A glutamate on a strand of YceD, the large ribosomal RNA subunit accumulation protein from a Gammaproteobacteria bacterium, sits beside a leucine-rich surface. This site is the target of a 69-residue minibinder that meets it with two helices. All structures here are predicted, and every change in binding is a computer's judgment of them rather than a measurement.

Target sequence: MSTALPARIDCLRLVRQGEHLQGVLPSSRMPRLLDAVIDAGDTEVELEFGVDAGRIRYVSGRVKTRVSMPCQRCLEPMPIDIDARVHLGIVIAESQIEGLSAEYEPLLIGEELIDPAALVEDELLLALPLAPRHEPQDCPAWEQVVAGSADSDTPSDETKSTRPNPFAVLASLKTKD

Starting binder: SPEDERFIRFLAIRKKRRHDRFMKEVREKLADNGPEGEAIIREVEEELRARFRLFLPRLRRIVRKRRRQ

Predicted complex (target, then binder):
């Protein structure tokens, strides 16, 4: 089916036509992501291009993938599911970023054609957890520390972080589209 | 390199916009929760600042890895 995203897209044309782009992106097209994680699976991409009521040219949608990153406690690989919302406003110069409605994040278009993989890669890099850690029951080093430190009555603060991940809370608060 | 600095700068701008938008929503949700709400707002804001400080080194590490290739 629609299995791979195009290598090049004309964002302004897609916006003008109100197009929808959907497909799968192999991690081999995202070298910066591969430098930030141990491994990454295929990325499911769904993007809508259009113009909003305020005449902002936008790209909105979702990207989903699974990556593997080292646990910050035991250093063993751990799986991380990423399901990120895309909500970008197109600008053609950095000077336009300040005037872009705060609802949007900027997408700078410097050339007529761009690689959609770069756009998706940026979203995934922004979505990566900063200090991933296993849940206590899934971490070998966690179990060994707990057993060796029986008088430690405090669960790991990183695995029990009570504050919401800012991006998870933001995703649940539904961004405008 | 100029390309690497633009990569870092642009993603930093996007991260800051996300944090600012998130803080606006947090403040709106907790506006009528008195001192307890204000304490939570401060804790969330400090956590976002701490996360931003960790995000930038990640970007610089990516640039270093690619430079060696």
């Amino acid at each position: 089916m629609s299995t791979a995203l195009p290598a090049r897209i004309d964002c302004l044309r897609l916006v003008r036509q109100g197009e929808h782009l959907q497909g799968v992106l192999p991690s081999s097209r995202m070298p910066r992501l591969l430098d930030a994680v141990i491994d990454a699976g295929d990325t499911e991409v769904e993007l809508e291009f259009g113009v909003d009521a305020g005449r902002i040219r936008y790209v909105s949608g979702r990207v989903k993938t699974r990556v593997s990153m080292p646990c910050q406690r035991c250093l063993e690989p751990m799986p991380i599911d990423i399901d990120a919302r895309v909500h970008l406003g197109i600008v053609i110069a950095e000077s336009q970023i300040e005037g872009l409605s705060a609802e949007y994040e900027p997408l700078l278009i410097g050339e007529e054609l761009i690689d959609p993989a770069a756009l998706v890669e940026d979203e995934l890099l922004l979505a990566l957890p900063l200090a991933p850690r296993h849940e206590p029951q899934d971490c070998p080093a966690w179990e060994q520390v707990v057993a060796g430190s029986a008088d430690s009555d405090t669960p790991s603060d990183e695995t029990k972080s009570t504050r919401p991940n800012p991006f998870a809370v933001l995703a649940s608060l539904k961004t405008k589209d | 390199s100029p390309e690497d600095e633009r990569f870092i700068r642009f993603l930093a701008i996007r991260k800051k916009r996300r944090h600012d938008r998130f803080m606006k929503e947090v403040r709106e949700k907790l506006a009528d929760n008195g001192p307890e709400g204000e304490a939570i707002i401060r804790e969330v804001e400090e956590e976002l600042r701490a996360r931003f400080r960790l995000f930038l080194p990640r970007l610089r590490r990516i640039v270093r890895k690619r430079r060696r290739q």

That glutamate is the target's Glu105. Each trial mutates the working design, the best binder so far, which at first is the starting sequence.

Problem: R14E replaces Arg14 in binder helix 1, which lies against the target's Glu105, Pro106 and Leu126 and forms salt bridges with Glu105 and Glu123. Would the variant be predicted to bind more weakly than the working design, or more strongly?

Solution: Far more weakly, most likely. The variant cannot be placed reliably on the target, so its contacts are unknown. An acid facing these glutamates probably turns attraction into repulsion. Arg14 stays.

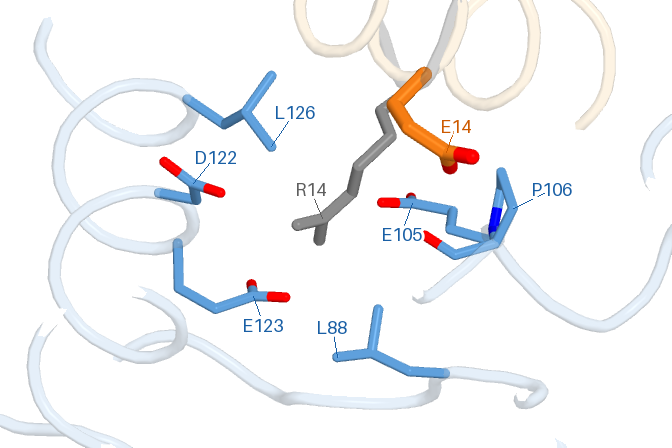
R14E, laid onto the earlier design's pose, with the old side chain gray, the new one orange and target residues, including Glu105 and Glu123, blue. In every panel, a dashed line is a polar contact in that particular model; the discussion ignores those that don't recur across predictions.

Problem: R51Q removes the charge from Arg51 in helix 2, which rests on the target's loop residue Leu130. What is the predicted verdict?

Solution: Neutral, and the mutation is not kept. Gln51 still reaches Leu130, suggesting that this contact needs no charge.

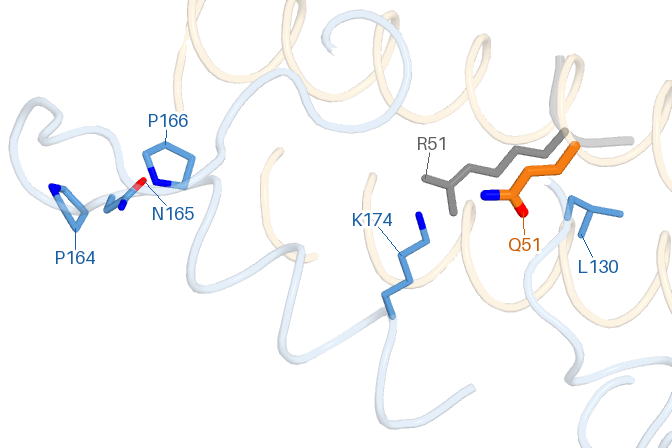
R51Q with target residues including Leu130 and Pro166.

Problem: I62K alters Ile62 in helix 2, which nestles against Arg32 and Ala36 on a target helix. Is modelled binding preserved, improved or reduced?

Solution: Reduced, so Ile62 stays. Lys62 touches Ala36 but loses Arg32, and the binder's Lys65 lets go of the target's Asp35. A positive charge beside Arg32 probably fits less well than a branched hydrocarbon.

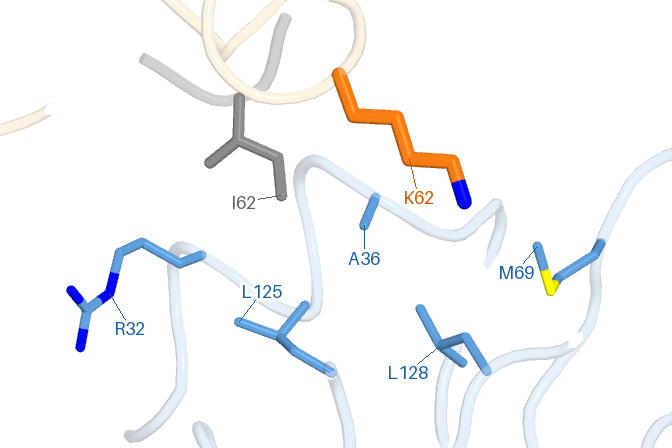
I62K with target residues including Arg32, Ala36 and Leu125.

Problem: F7W enlarges Phe7 in helix 1, whose ring lies on the target's Arg32 and Leu125. Is the variant predicted to be a stronger or weaker binder?

Solution: Stronger, and F7W enters the working design. Trp7 retains those contacts and hydrogen-bonds to the target's Asp122, although the binder's Leu11 loses Leu125. The likely advantage is the indole NH, a donor that phenylalanine lacks.

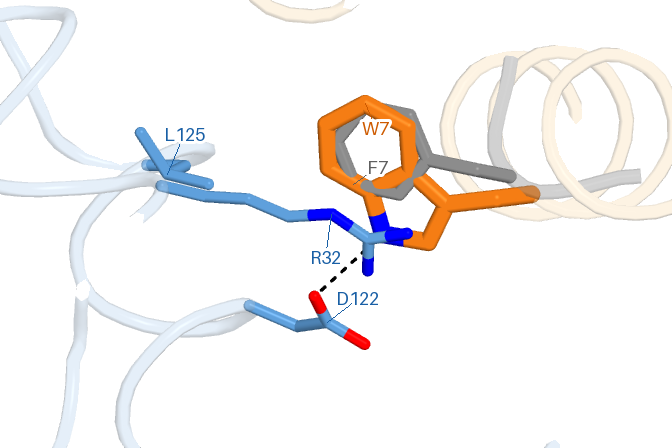
F7W with the target's Arg32, Asp122 and Leu125.

Problem: E43A/A50R changes helix 2, where Glu43 touches the target's Pro166 and Ala50 has no lasting partner. Is the pair expected to enhance or reduce affinity?

Solution: It is expected to do neither, and is set aside. Ala43 still meets Pro166, now joined by the binder's Val44, while Arg50 finds no partner. A small side chain seems sufficient at position 43.

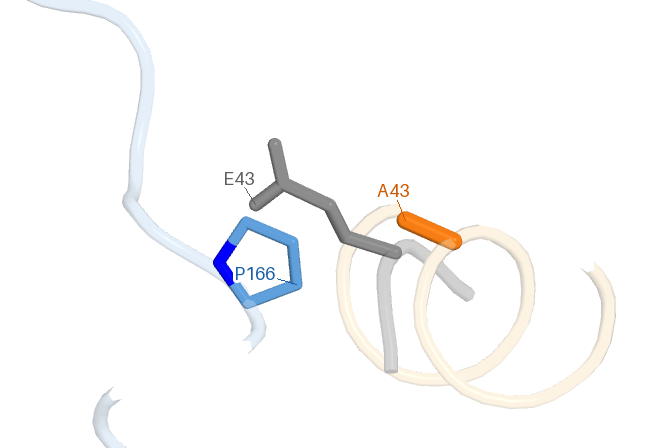
E43A with the target's Pro166.

Problem: R18L/I40D changes both helices. Arg18 in helix 1 lies against the target's Glu105 and Leu126 and pairs its charge with Glu105 and Glu123; Ile40 in helix 2 touches the target's Leu170. What is the computed binding verdict?

Solution: Unfavorable, with much weaker predicted binding, and the pair is dropped. Leu18 keeps the packing but cannot form salt bridges, and Asp40 touches the target's Pro166 in place of Leu170. The binder's Arg17 gains a bridge to Glu105 but loses hydrogen bonds to the target backbone at Ile97 and Leu100. Lost charge pairing, an acid on a nonpolar patch, or both could be responsible.

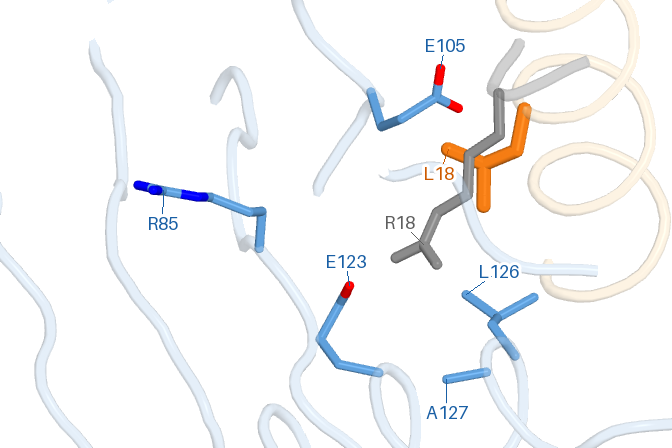
R18L with target residues including Glu105, Glu123 and Leu126.

Problem: A50R now comes alone, at a helix 2 position with no consistent target contact. Would predicted binding be weaker or stronger?

Solution: Probably neither; it is roughly equal, and Ala50 stays. Arg50 also fails to engage the target, which likely explains the result.

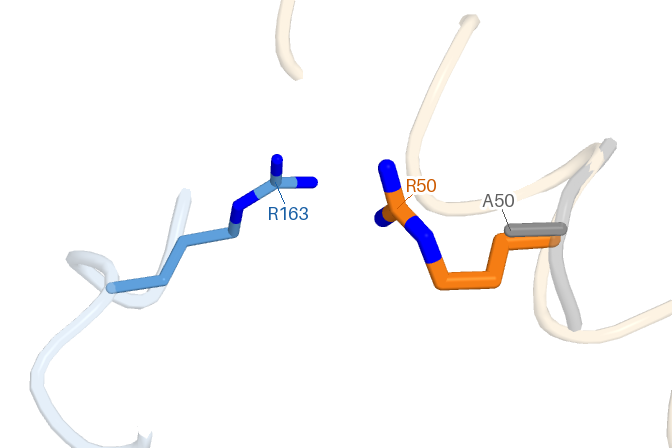
A50R with the target's Arg163.

Problem: F10D/R51F replaces Phe10 in helix 1, which covers the target's Pro106, Leu107 and Leu108, and Arg51, which now touches the target's Leu130 and Phe167. What is the predicted verdict?

Solution: Neutral, and neither mutation is kept. Phe51 holds the same partners, while Asp10 gives up the ring's contacts and sits near the like-charged target Glu94. The contacts do not explain why this costs so little. Position 10 may be tolerant, or Phe51 may offset a loss.

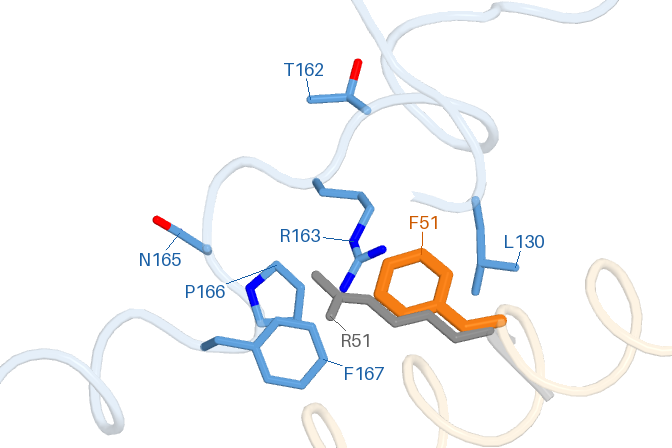
R51F with target residues including Leu130 and Phe167.

Problem: D4S/R9Q neutralizes residues early in helix 1, where Asp4 forms a salt bridge with the target's Arg32, and Arg9 with its Glu94. Is modelled binding preserved, improved or reduced?

Solution: Preserved, and the working design stands. Neither new residue holds on to the target, but the binder's Arg6 takes over the pairing with Glu94. These bridges appear dispensable or replaceable.

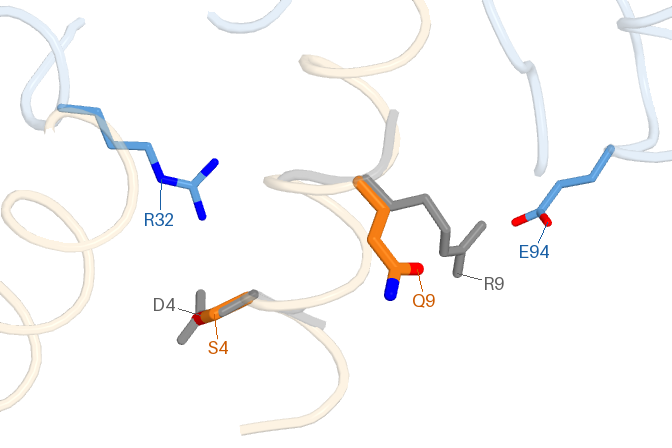
D4S/R9Q with the target's Arg32 and Glu94.

Problem: N33K adds a charge at Asn33, a binder loop residue without a stable target contact. Is the variant predicted to be a stronger or weaker binder?

Solution: Neither; it is about on par and is not adopted. Lys33 remains unpaired, so its charge presumably contributes little.

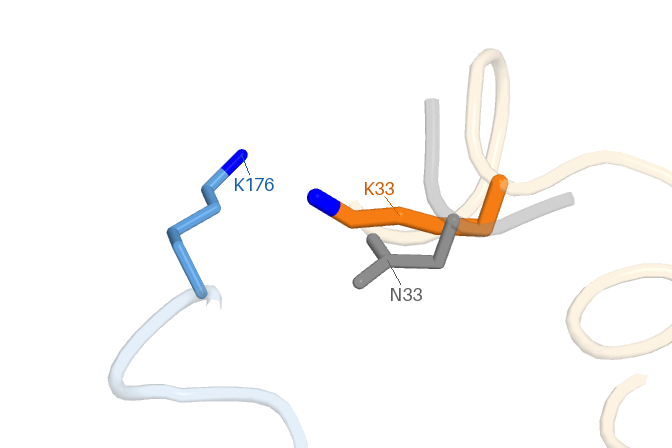
N33K with the target's Lys176.

Problem: R49E/R58F alters helix 2. Arg49 has no regular partner, whereas Arg58 lies along the target's Leu128 and Leu130 and hydrogen-bonds to its backbone at Leu128 and Pro129. Is the pair expected to enhance or reduce affinity?

Solution: Neither effect is expected, so both arginines stay. Glu49 is unengaged, and Phe58 settles among the target's Ala36, Leu125, Leu128 and Leu130. Broader nonpolar contact may roughly repay the lost hydrogen bonds, though Glu49 could have an effect of its own.

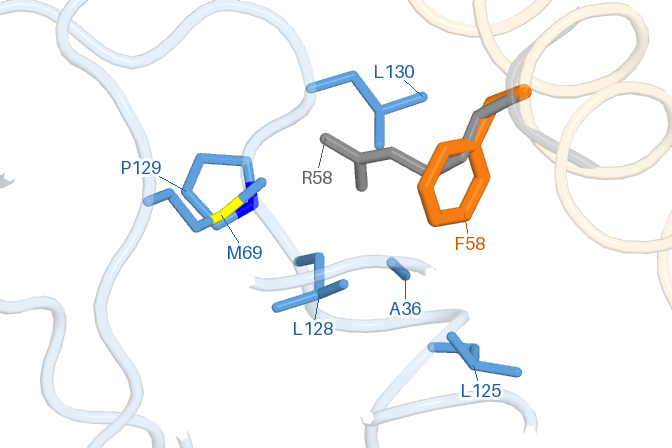
R58F with target residues including Ala36, Leu125, Leu128 and Leu130.

Problem: R64E reverses the charge of Arg64 in helix 2, which makes no persistent target contact. What is the computed binding verdict?

Solution: Indifferent, with no real change, and Arg64 stays. Glu64 is equally unattached, which probably explains why the reversal is tolerated.

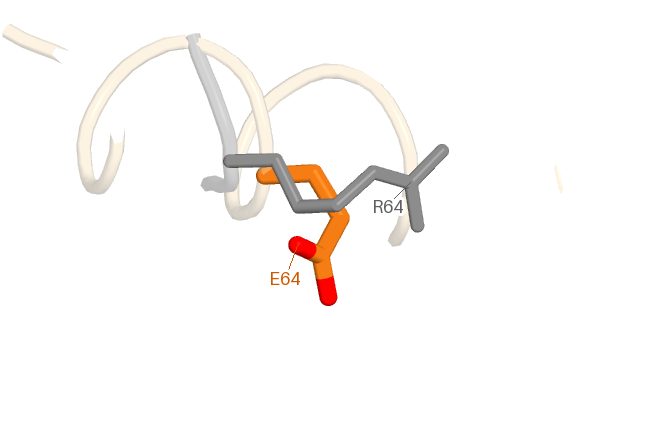
R64E, with no target residue close enough to draw.

Problem: F10M/R58F replaces Phe10, which sits on the target's Pro106, Leu107 and Leu108, and Arg58, which holds the target loop from Leu128 to Leu130. Would predicted binding be weaker or stronger?

Solution: Stronger, most likely, and both mutations join the working design. On the target, Met10 keeps Pro106 and Leu108, loses Leu107 and reaches Glu94 and Ile97, while Phe58 meets Ala36, Leu125 and Leu130. Flexible methionine may follow its surface better as the ring fills a nonpolar patch. The neutral result for R49E/R58F hints that Met10 matters, but neither mutation is tested alone, so the credit belongs to the pair.

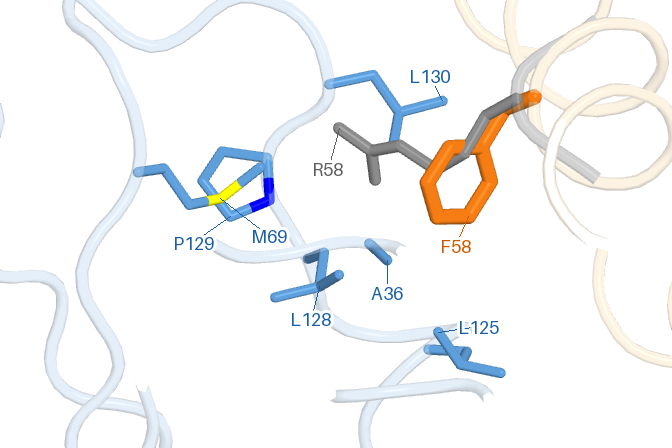
R58F with target residues including Ala36, Leu125 and Leu130.

Problem: N33K returns on the updated working design, whose loop residue Asn33 still lacks a target partner. What is the predicted verdict?

Solution: Neutral again, and Asn33 stays. Lys33 makes no lasting contact, suggesting that this position lies outside the interface.

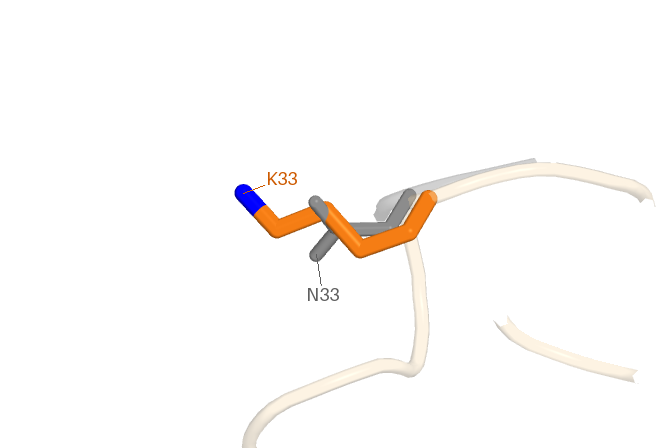
N33K, with no target residue near enough to show.

Problem: A50R also returns, with Ala50 in helix 2 still unengaged. Is modelled binding preserved, improved or reduced?

Solution: Preserved, and the mutation is left out. Arg50 now comes near the target's Arg163, but any repulsion seems minor, perhaps because both side chains can bend away.

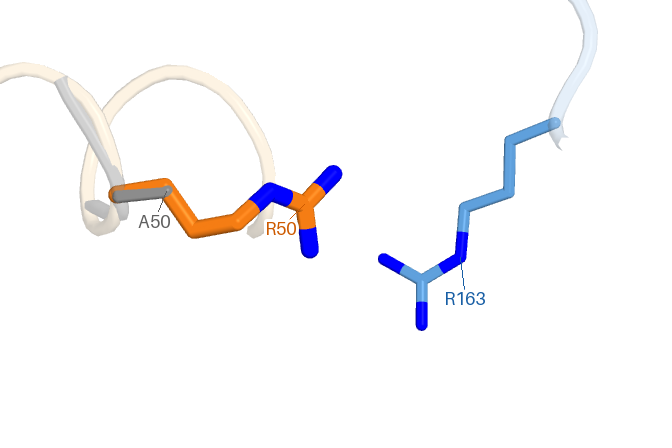
A50R with the target's Arg163.

The best design overall carries F7W/F10M/R58F. Its interface is modelled with confidence, and it is predicted to bind better than the starting binder.

Final binder: SPEDERWIRMLAIRKKRRHDRFMKEVREKLADNGPEGEAIIREVEEELRARFRLFLPFLRRIVRKRRRQ

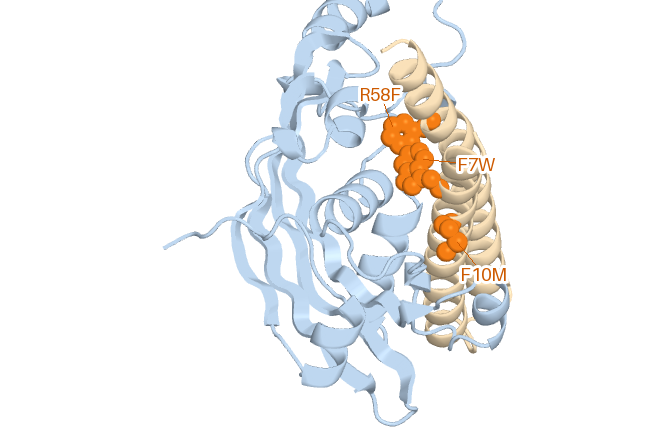
The whole final complex, with the target pale blue, the binder pale orange and side chains that differ from the start as orange spheres.

The predictions favor a binder that meets the target's Glu105 and Glu123 with arginines from helix 1. The evidence is clearest for Arg14, while Arg18 is tested only in a pair. Nearby, the binder's Lys15, Arg17 and Arg21 hydrogen-bond to the target backbone, though no trial probes them.

Around this charged center, the predictions favor tryptophan at binder position 7, where it can both pack and donate a hydrogen bond, methionine at 10 together with phenylalanine at 58, and a nonpolar side chain such as isoleucine at 62. They disfavor an acid at 14, lysine at 62, and leucine at 18 combined with aspartate at 40. Changing the charge at binder positions without a target partner, such as 33, 50 and 64, brings no predicted gain.